Biochemist: Which surface of the target, a universal stress protein family member from Actinomycetes, does this minibinder cover?

Target: MSVLVAYSNTTEGRAALQHGIRLAELEDIPVVAFDFDTPTTRDDRGIDPPHREGDDAGTVRWIGRRKDDPDAADELLDTSEEIGATTIVVGIRRRSAVGKLLLGSNAQRILLGADVPVLAVKADTHDH

Starting binder: MEYKGYTIKVEYDEKTEIAYFYIYDKNGKQVYVPPQVIMPIKKSFSEEEIRENIERGIRLSKFIIDELQ

This is the structural model for those sequences.
Amino acid sequence: MSVLVAYSNTTEGRAALQHGIRLAELEDIPVVAFDFDTPTTRDDRGIDPPHREGDDAGTVRWIGRRKDDPDAADELLDTSEEIGATTIVVGIRRRSAVGKLLLGSNAQRILLGADVPVLAVKADTHDH
Amino acid sequence: MEYKGYTIKVEYDEKTEIAYFYIYDKNGKQVYVPPQVIMPIKKSFSEEEIRENIERGIRLSKFIIDELQ
């Protein structure tokens, strides 16, 4: 059982990672981060962490992509089944002035294709 | 249901087979638009699978509320 994070090097992608790490700690389960920005040719799909945030606190397993967008989202969904993910965490952009959700193609495909709960996290841009 | 002054409401869209978990604050204002917890509930799911997914969706909604504190 695992938390699977759809990671990108964007504000919303980093927010998804932080929420995923916290959720995994509360549930006492591992966290796996699928990095859409980092390709891999390794058999185990592993990559080096893109930065050190969270690595002291836990056991984030980093996986890179082998397919291009949007097919990388299908690859993430396949990974979800392989690792027994119970939750997928995705980052979402700020909604437009009319309240519409602004989804990237990967996030939209994940939301439509997932068979486990999806936690959609907005970047922390509203705090004071 | 209520949690720490917030209201969690679950709505199911039969066309998409997706359950949405809405969170409202003490004033009745929706905290996060669109809803942050999204759950596929397919017609092929067993009753136990449905219950487990709803329970996890509520847990995730509480997690979001705790992050607001």
């Amino acid at each position: 059982m695992s938390v699977l994070v759809a990671y990108s090097n964007t504000t919303e992608g980093r927010a998804a990672l932080q929420h995923g790490i916290r959720l995994a700690e509360l549930e006492d389960i591992p966290v796996v981060a699928f990095d859409f920005d980092t390709p891999t040719t390794r058999d185990d799909r592993g990559i080096d962490p893109p930065h050190r945030e969270g690595d002291d606190a836990g056991t984030v397993r980093w996986i890179g992509r082998r397919k291009d967008d949007p097919d990388a989202a299908d690859e993430l969904l396949d990974t979800s089944e392989e690792i027994g993910a119970t939750t997928i965490v995705v980052g979402i952009r700020r909604r437009s002035a009319v309240g519409k959700l602004l989804l990237g193609s990967n996030a939209q495909r994940i939301l439509l294709g997932a068979d486990v709960p999806v936690l959609a996290v907005k970047a922390d841009t509203h705090d004071h | 249901m209520e949690y720490k002054g917030y209201t969690i409401k679950v709505e199911y869209d039969e066309k998409t087979e997706i359950a949405y978990f809405y969170i409202y604050d003490k004033n009745g204002k929706q905290v996060y638009v669109p809803p942050q917890v999204i759950m596929p509930i397919k017609k092929s799911f067993s009753e136990e699978e449905i219950r487990e997914n709803i329970e996890r969706g509520i847990r995730l909604s509480k997690f979001i509320i705790d992050e607001l504190q």

Structural biologist: It covers an exposed strand edge and the largely hydrophobic patch beside it. The binder pairs its backbone with target V118 and A120, and lays a helix across target L23, P117 and L119. Every structure and outcome here is computed, with nothing measured in a lab.

Biochemist: Each step is compared with the parent, the best design so far. Binder L60 rests against target L23, T87 and P117, while E67 forms a salt bridge with target R22. Is L60F with E67K an upgrade?

Structural biologist: No, a predicted downgrade, with no reliable placement of the binder. Phenylalanine may crowd the patch and lysine may repel R22, but their effects can't be separated.

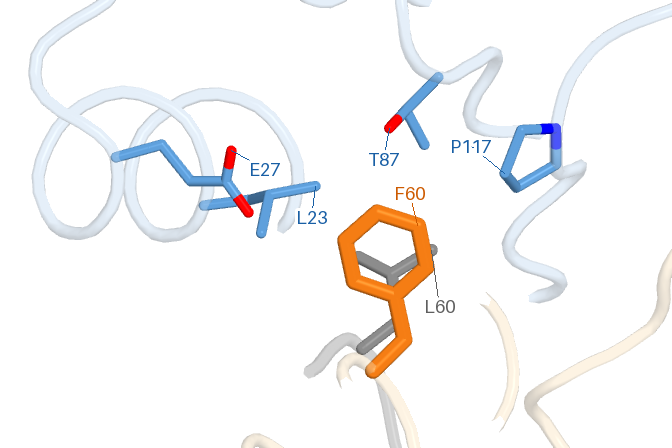
L60F near target L23, T87 and P117, with the old side chain gray, the new one orange and target residues blue. Only one of the repeated predictions is pictured each time, with dashes for its possible hydrogen bonds; the text goes by what most predictions agree on, which may be fewer bonds.

Biochemist: Binder Q36 pairs its backbone with target A120, and R56 lies against target T86 and P117. What verdict would you give Q36Y with R56F?

Structural biologist: Unfavourable; predicted binding drops sharply. The complex is too uncertain for its contacts to explain why.

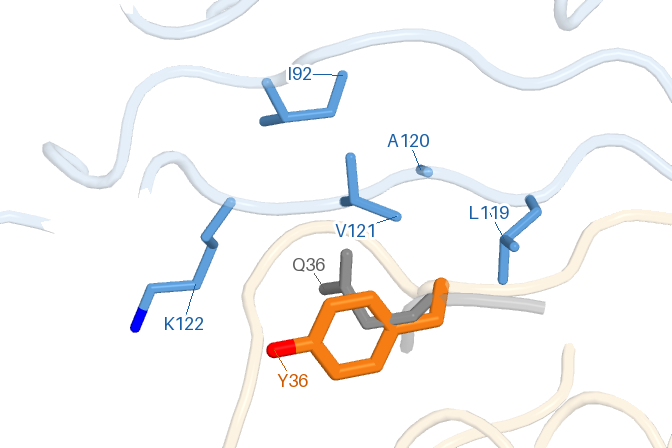
Q36Y near target L119, A120 and K122.

Biochemist: F45V alters a binder loop residue that grazes target D115, and L60D replaces the leucine on target L23, T87 and P117. Is this variant worse than the parent?

Structural biologist: Yes, it is predicted to be worse, and no dependable pose emerges. Burying aspartate's charge against a greasy surface is probably costly, though F45V may contribute.

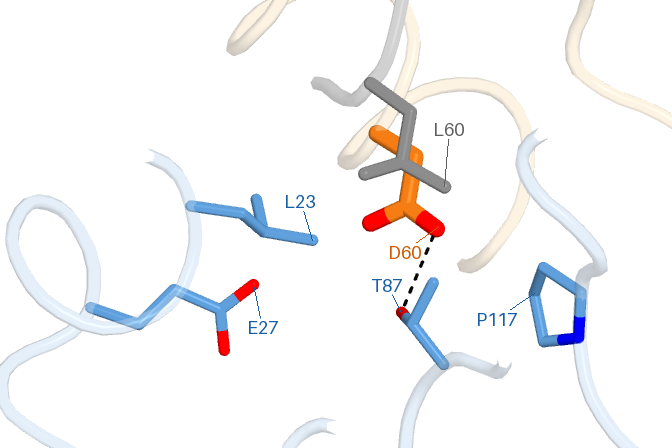
L60D near target L23, T87 and P117.

Biochemist: Is L60Y with E67K an upgrade? It replaces that same leucine and the glutamate paired with target R22.

Structural biologist: No, a downgrade in the prediction, again without a trustworthy pose. As with phenylalanine, I suspect too much bulk, a positive charge facing arginine, or both.

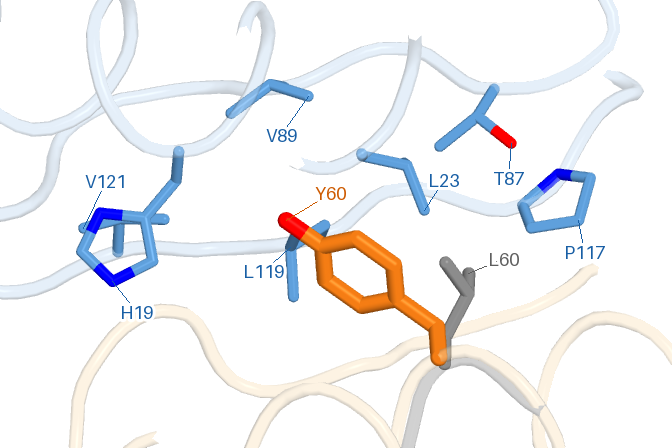
L60Y, with the variant laid onto the parent's pose, near target L23, T87, P117 and L119.

Biochemist: Binder V33 brushes target R95 and G99, and Q36 both bonds to and leans on target A120. Your verdict on V33D with Q36P?

Structural biologist: Neutral; expected binding is flat, so the parent stays. D33 skims target R95 and L101, and binder R59 loses its salt bridge to target E27. P36 keeps the backbone bond to A120. Since proline has no amide hydrogen, that bond presumably uses its carbonyl.

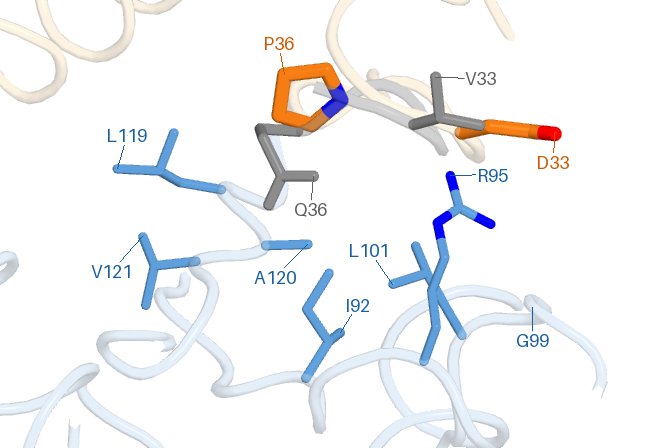
Q36P and V33D near target R95, G99, L101 and A120.

Biochemist: Binder Y32 has no stable contact, and M39 sits on target P117. Is the Y32E, M39V variant worse than the parent?

Structural biologist: No, it is predicted to be far better, and becomes the parent. V39 stays on P117 and E32 just reaches target K122, although binder Q36 loses its packing against A120. Valine favours strands and may steady the pairing edge, while glutamate complements the lysine. Neither change can take sole credit.

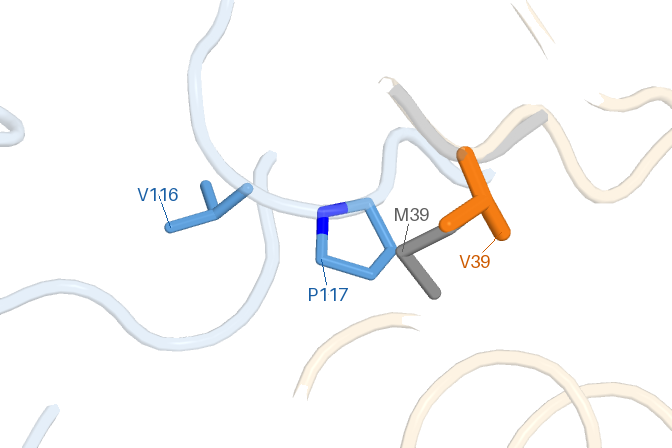
M39V beside target V116 and P117.

Biochemist: Binder L60 now touches target L23 and T87, and E67 still pairs with target R22. Is L60I with E67Y an upgrade?

Structural biologist: No, a computed downgrade. I60 meets target T87, P117 and L119 but leaves L23. Y67 lies against R22 and hydrogen-bonds to it, and binder I18 gains target L111. Isoleucine's earlier branching may fit less well, though the tyrosine could also matter.

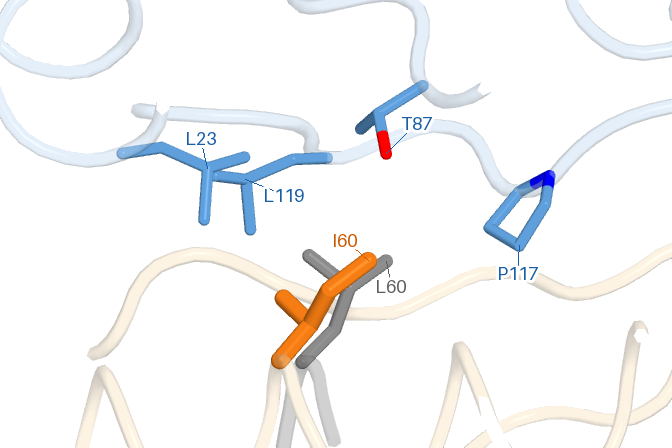
L60I among target L23, T87, P117 and L119.

Biochemist: Binder Q36 bonds to the backbone of target A120, and loop residue K42 makes a salt bridge with target D115. How do you judge Q36K with K42S?

Structural biologist: Unfavourable; modelled binding goes down. K36 keeps the backbone bond and rests on A120, but S42 holds no lasting contact. The missing charge pair is the likeliest cost.

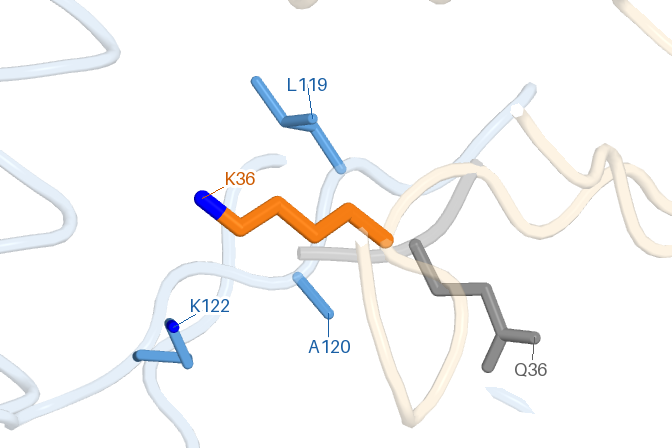
Q36K near target L119, A120 and K122.

Biochemist: On the binder helix, R56 covers target T86 and P117, and R59 pairs with target E27. Is the R56W, R59Y variant worse?

Structural biologist: Yes, far worse by prediction. The binder sits differently, with W56 against target I92, L101 and K122, and Y59 against L101. Removing the salt bridge while adding two rings may disfavour the original arrangement.

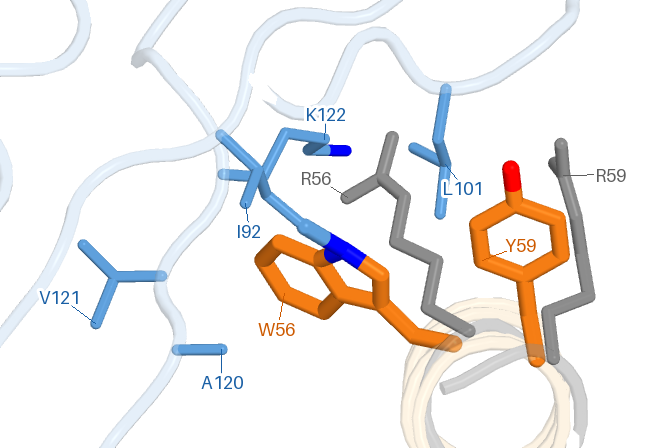
R56W and R59Y, with the parent laid onto the new pose, near target I92, L101 and K122.

Biochemist: Binder T16 touches target L112 from a loop, and L60 touches target L23 and T87. Is T16I with L60A an upgrade?

Structural biologist: No, a large predicted downgrade. I16 keeps L112, but A60 only grazes target L119. Despite gains elsewhere, binder R56 loses target T86 and binder F63 loses target R22. Alanine probably leaves a hollow under the helix.

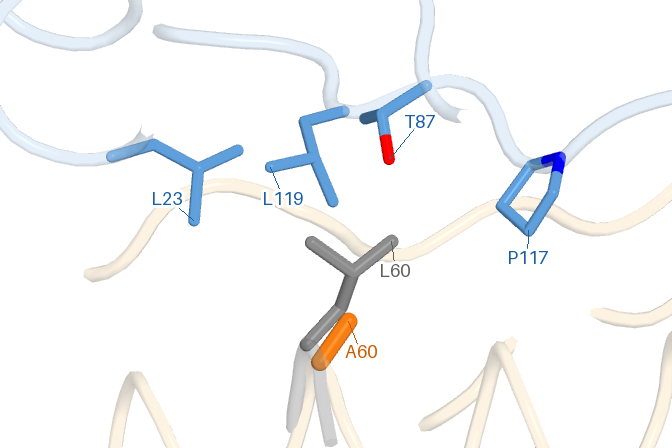
L60A among target L23, T87, P117 and L119.

Biochemist: In the binder's strands, I18 brushes target L111 and L112, while P40 nestles against target A114, D115 and V116. What is the verdict on I18W with P40V?

Structural biologist: Unfavourable; computed binding falls steeply. W18 reaches target L103 and L111, but V40 scarcely meets L111 and A114, and binder N53 loses its hydrogen bond to the D115 backbone. Proline's compact ring may suit this target loop, or tryptophan may wedge the surfaces apart.

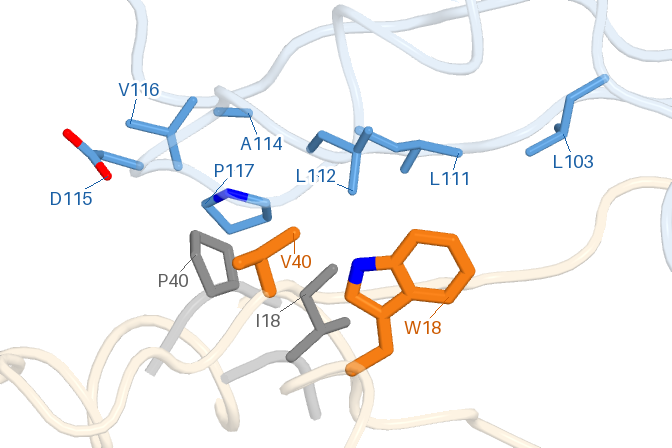
P40V and I18W near target L103, L111, A114 and D115.

Biochemist: Binder I38 contacts target L111 and pairs with the backbone of target V118, while I64 rests on target L119. Is the I38A, I64L variant worse than the parent?

Structural biologist: No, it is predicted to be better, and both changes carry forward. A38 keeps the backbone bond, L64 keeps L119, and binder I18 now lies against L111 in place of residue 38. The smaller side chain may let the sheet settle, though leucine's preference for helices could also help.

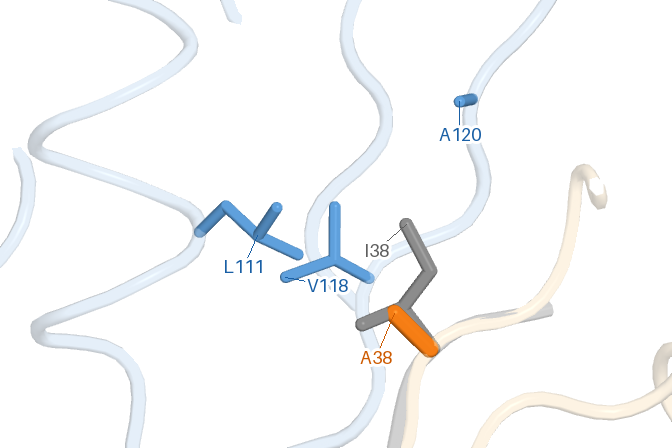
I38A near target L111, V118 and A120.

Biochemist: Binder N53 hydrogen-bonds to the backbone of target D115 and touches target P117, and R56 spans target T86 and P117. Is N53Q with R56Y an upgrade?

Structural biologist: No, a severe downgrade as modelled. Y56 keeps P117 and hydrogen-bonds to target T87, but Q53 disengages, and binder K42 and F45 lose contacts with target A114 and D115, respectively. Asparagine's shorter reach may be what holds this region together.

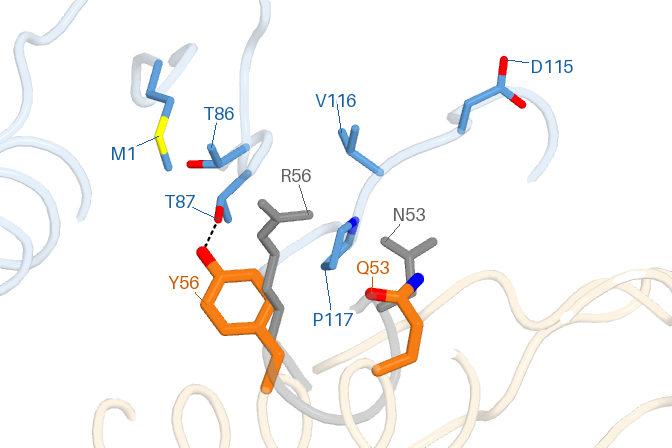
R56Y and N53Q near target T86, T87, D115 and P117.

Biochemist: Binder E32 now makes a salt bridge with target K122, as E67 does with target R22. What verdict would you give E32Y with E67L?

Structural biologist: Favourable; predicted binding goes up, making this the parent. Both bridges vanish: the restored Y32 has no persistent contact, while L67 still lies along R22. Leucine may suit the hydrocarbon stem of that arginine. The result also hints that M39V matters more than Y32E in the earlier gain.

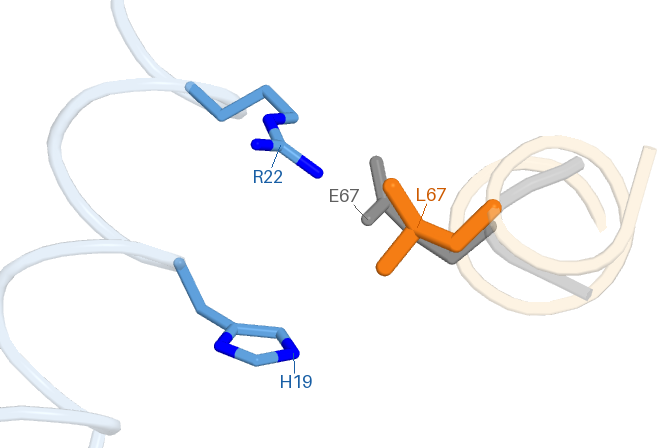
E67L beside target H19 and R22.

Biochemist: Binder G57 lightly meets target P117, and F63 spreads over target R22, L23, L26 and L119. Is the G57P, F63W variant worse?

Structural biologist: Yes, it is expected to bind far worse. P57 presses on P117, while W63 keeps only L119 and adds target H19, and binder L67 leaves R22. Proline probably distorts the helix, and the larger ring may fit poorly.

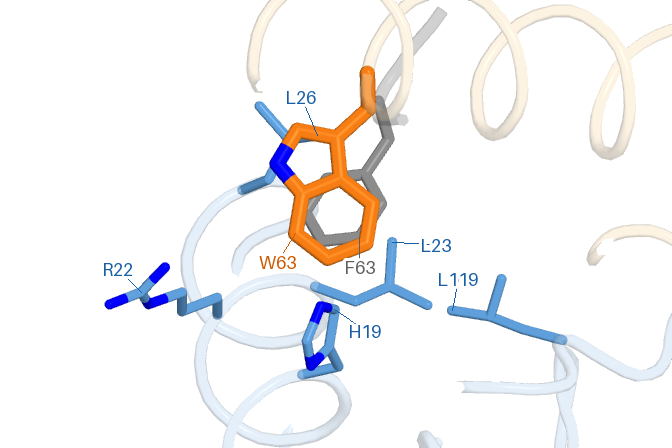
F63W among target H19, R22, L23, L26 and L119.

Biochemist: With binder Q36 on target A120, and R56 on target T86 and P117, is Q36E with R56W an upgrade?

Structural biologist: No, more of a predicted sidegrade, so the parent stands. E36 preserves the A120 contacts, and W56 keeps T86 and P117 while adding target M1 and E27. Extra contact need not help. Tryptophan can evidently fit here, which casts suspicion on R59Y earlier, although the parents differ.

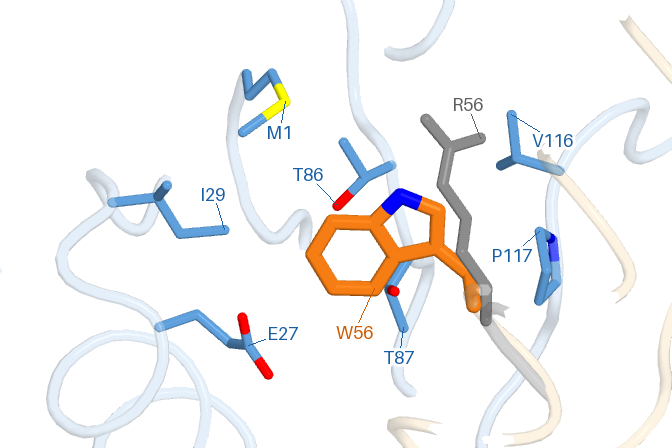
R56W near target M1, E27, T86 and P117.

Biochemist: Starting from those same contacts, how do you judge Q36K with R56D?

Structural biologist: Neutral; computed binding is flat and the parent is retained. However, the pose differs. K36 hydrogen-bonds to the target backbone at L111, L112, A114 and V118, while D56 touches target I92 and pairs with target K122. So this says little about whether aspartate suits the original site.

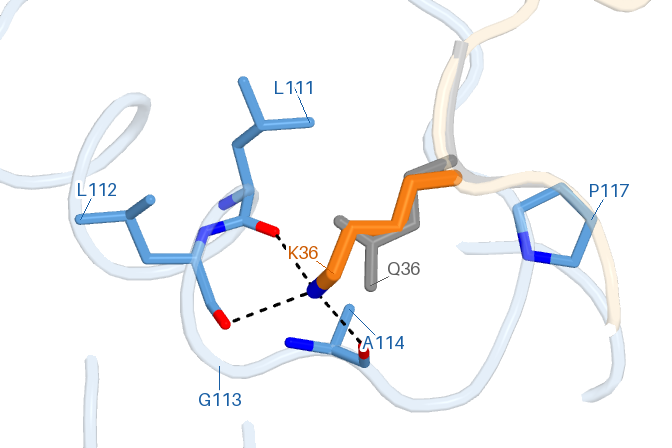
Q36K, with the parent laid onto the new pose, near target L111, L112 and A114.

Biochemist: The backbone of binder V33 hydrogen-bonds to target K122, and P40 fits against target A114, D115 and V116. Is the V33K, P40I variant worse?

Structural biologist: Yes, the prediction is worse. K33 keeps its bond, but I40 shifts to target L112. New hydrogen bonds appear elsewhere, yet binder T16, P34 and N53 lose packing. Again, a branched side chain seems a poor substitute for this proline.

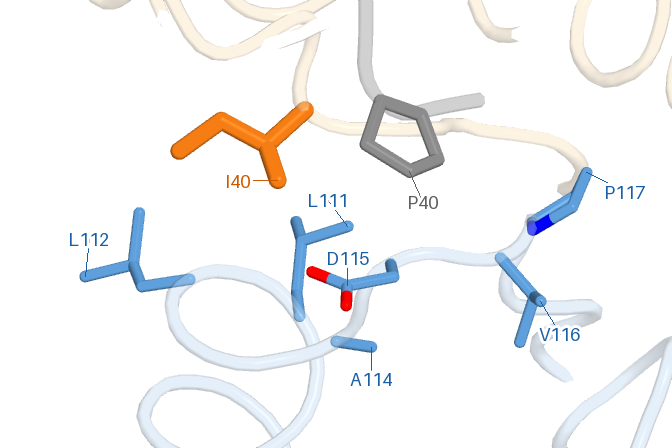
P40I near target L112, A114, D115 and V116.

Biochemist: Binder F45 leans on target D115, and F63 covers target R22, L23, L26 and L119. Is F45W with F63V an upgrade?

Structural biologist: No, a major predicted downgrade. V63 reaches only L23, W45 hardly meets D115, and binder K42 loses its salt bridge there. Valine is probably too small to span the patch, and tryptophan may disturb the binder loop.

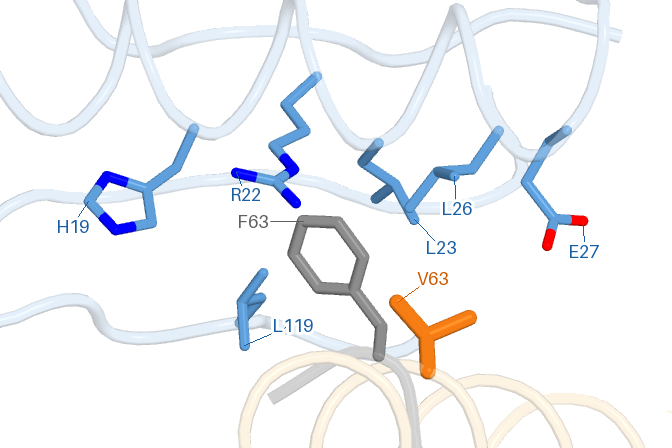
F63V among target R22, L23, L26 and L119.

Biochemist: Which design comes out best overall?

Structural biologist: The one carrying M39V, I38A, I64L and E67L, with position 32 back to tyrosine. It is predicted to bind far better than the start, with a confidently modelled interface.

Its sequence: MEYKGYTIKVEYDEKTEIAYFYIYDKNGKQVYVPPQVAVPIKKSFSEEEIRENIERGIRLSKFLIDLLQ

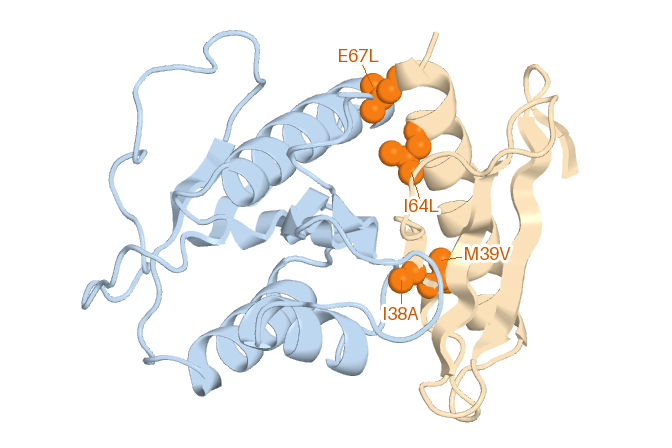
The final complex, with the target pale blue, the binder pale orange and side chains that differ from the start as orange spheres.

Biochemist: So what does this target want from a binder?

Structural biologist: The predictions favour backbone pairing from binder positions 36 and 38 to target A120 and V118. Position 36 accepts several side chains, alanine suffices at 38, and valine at 39 suits target P117. Around target D115, they favour the binder's compact P40, positive K42 and short, polar N53. On the binder helix, they favour leucine at 60, phenylalanine at 63, and leucines at 64 and 67, together covering target R22, L23, L26 and L119.

Because the changes come in pairs, individual roles remain inferences. Still, the predictions argue against replacing binder L60 or P40, resizing F63, lengthening N53, removing the charge of K42, or putting proline inside the helix.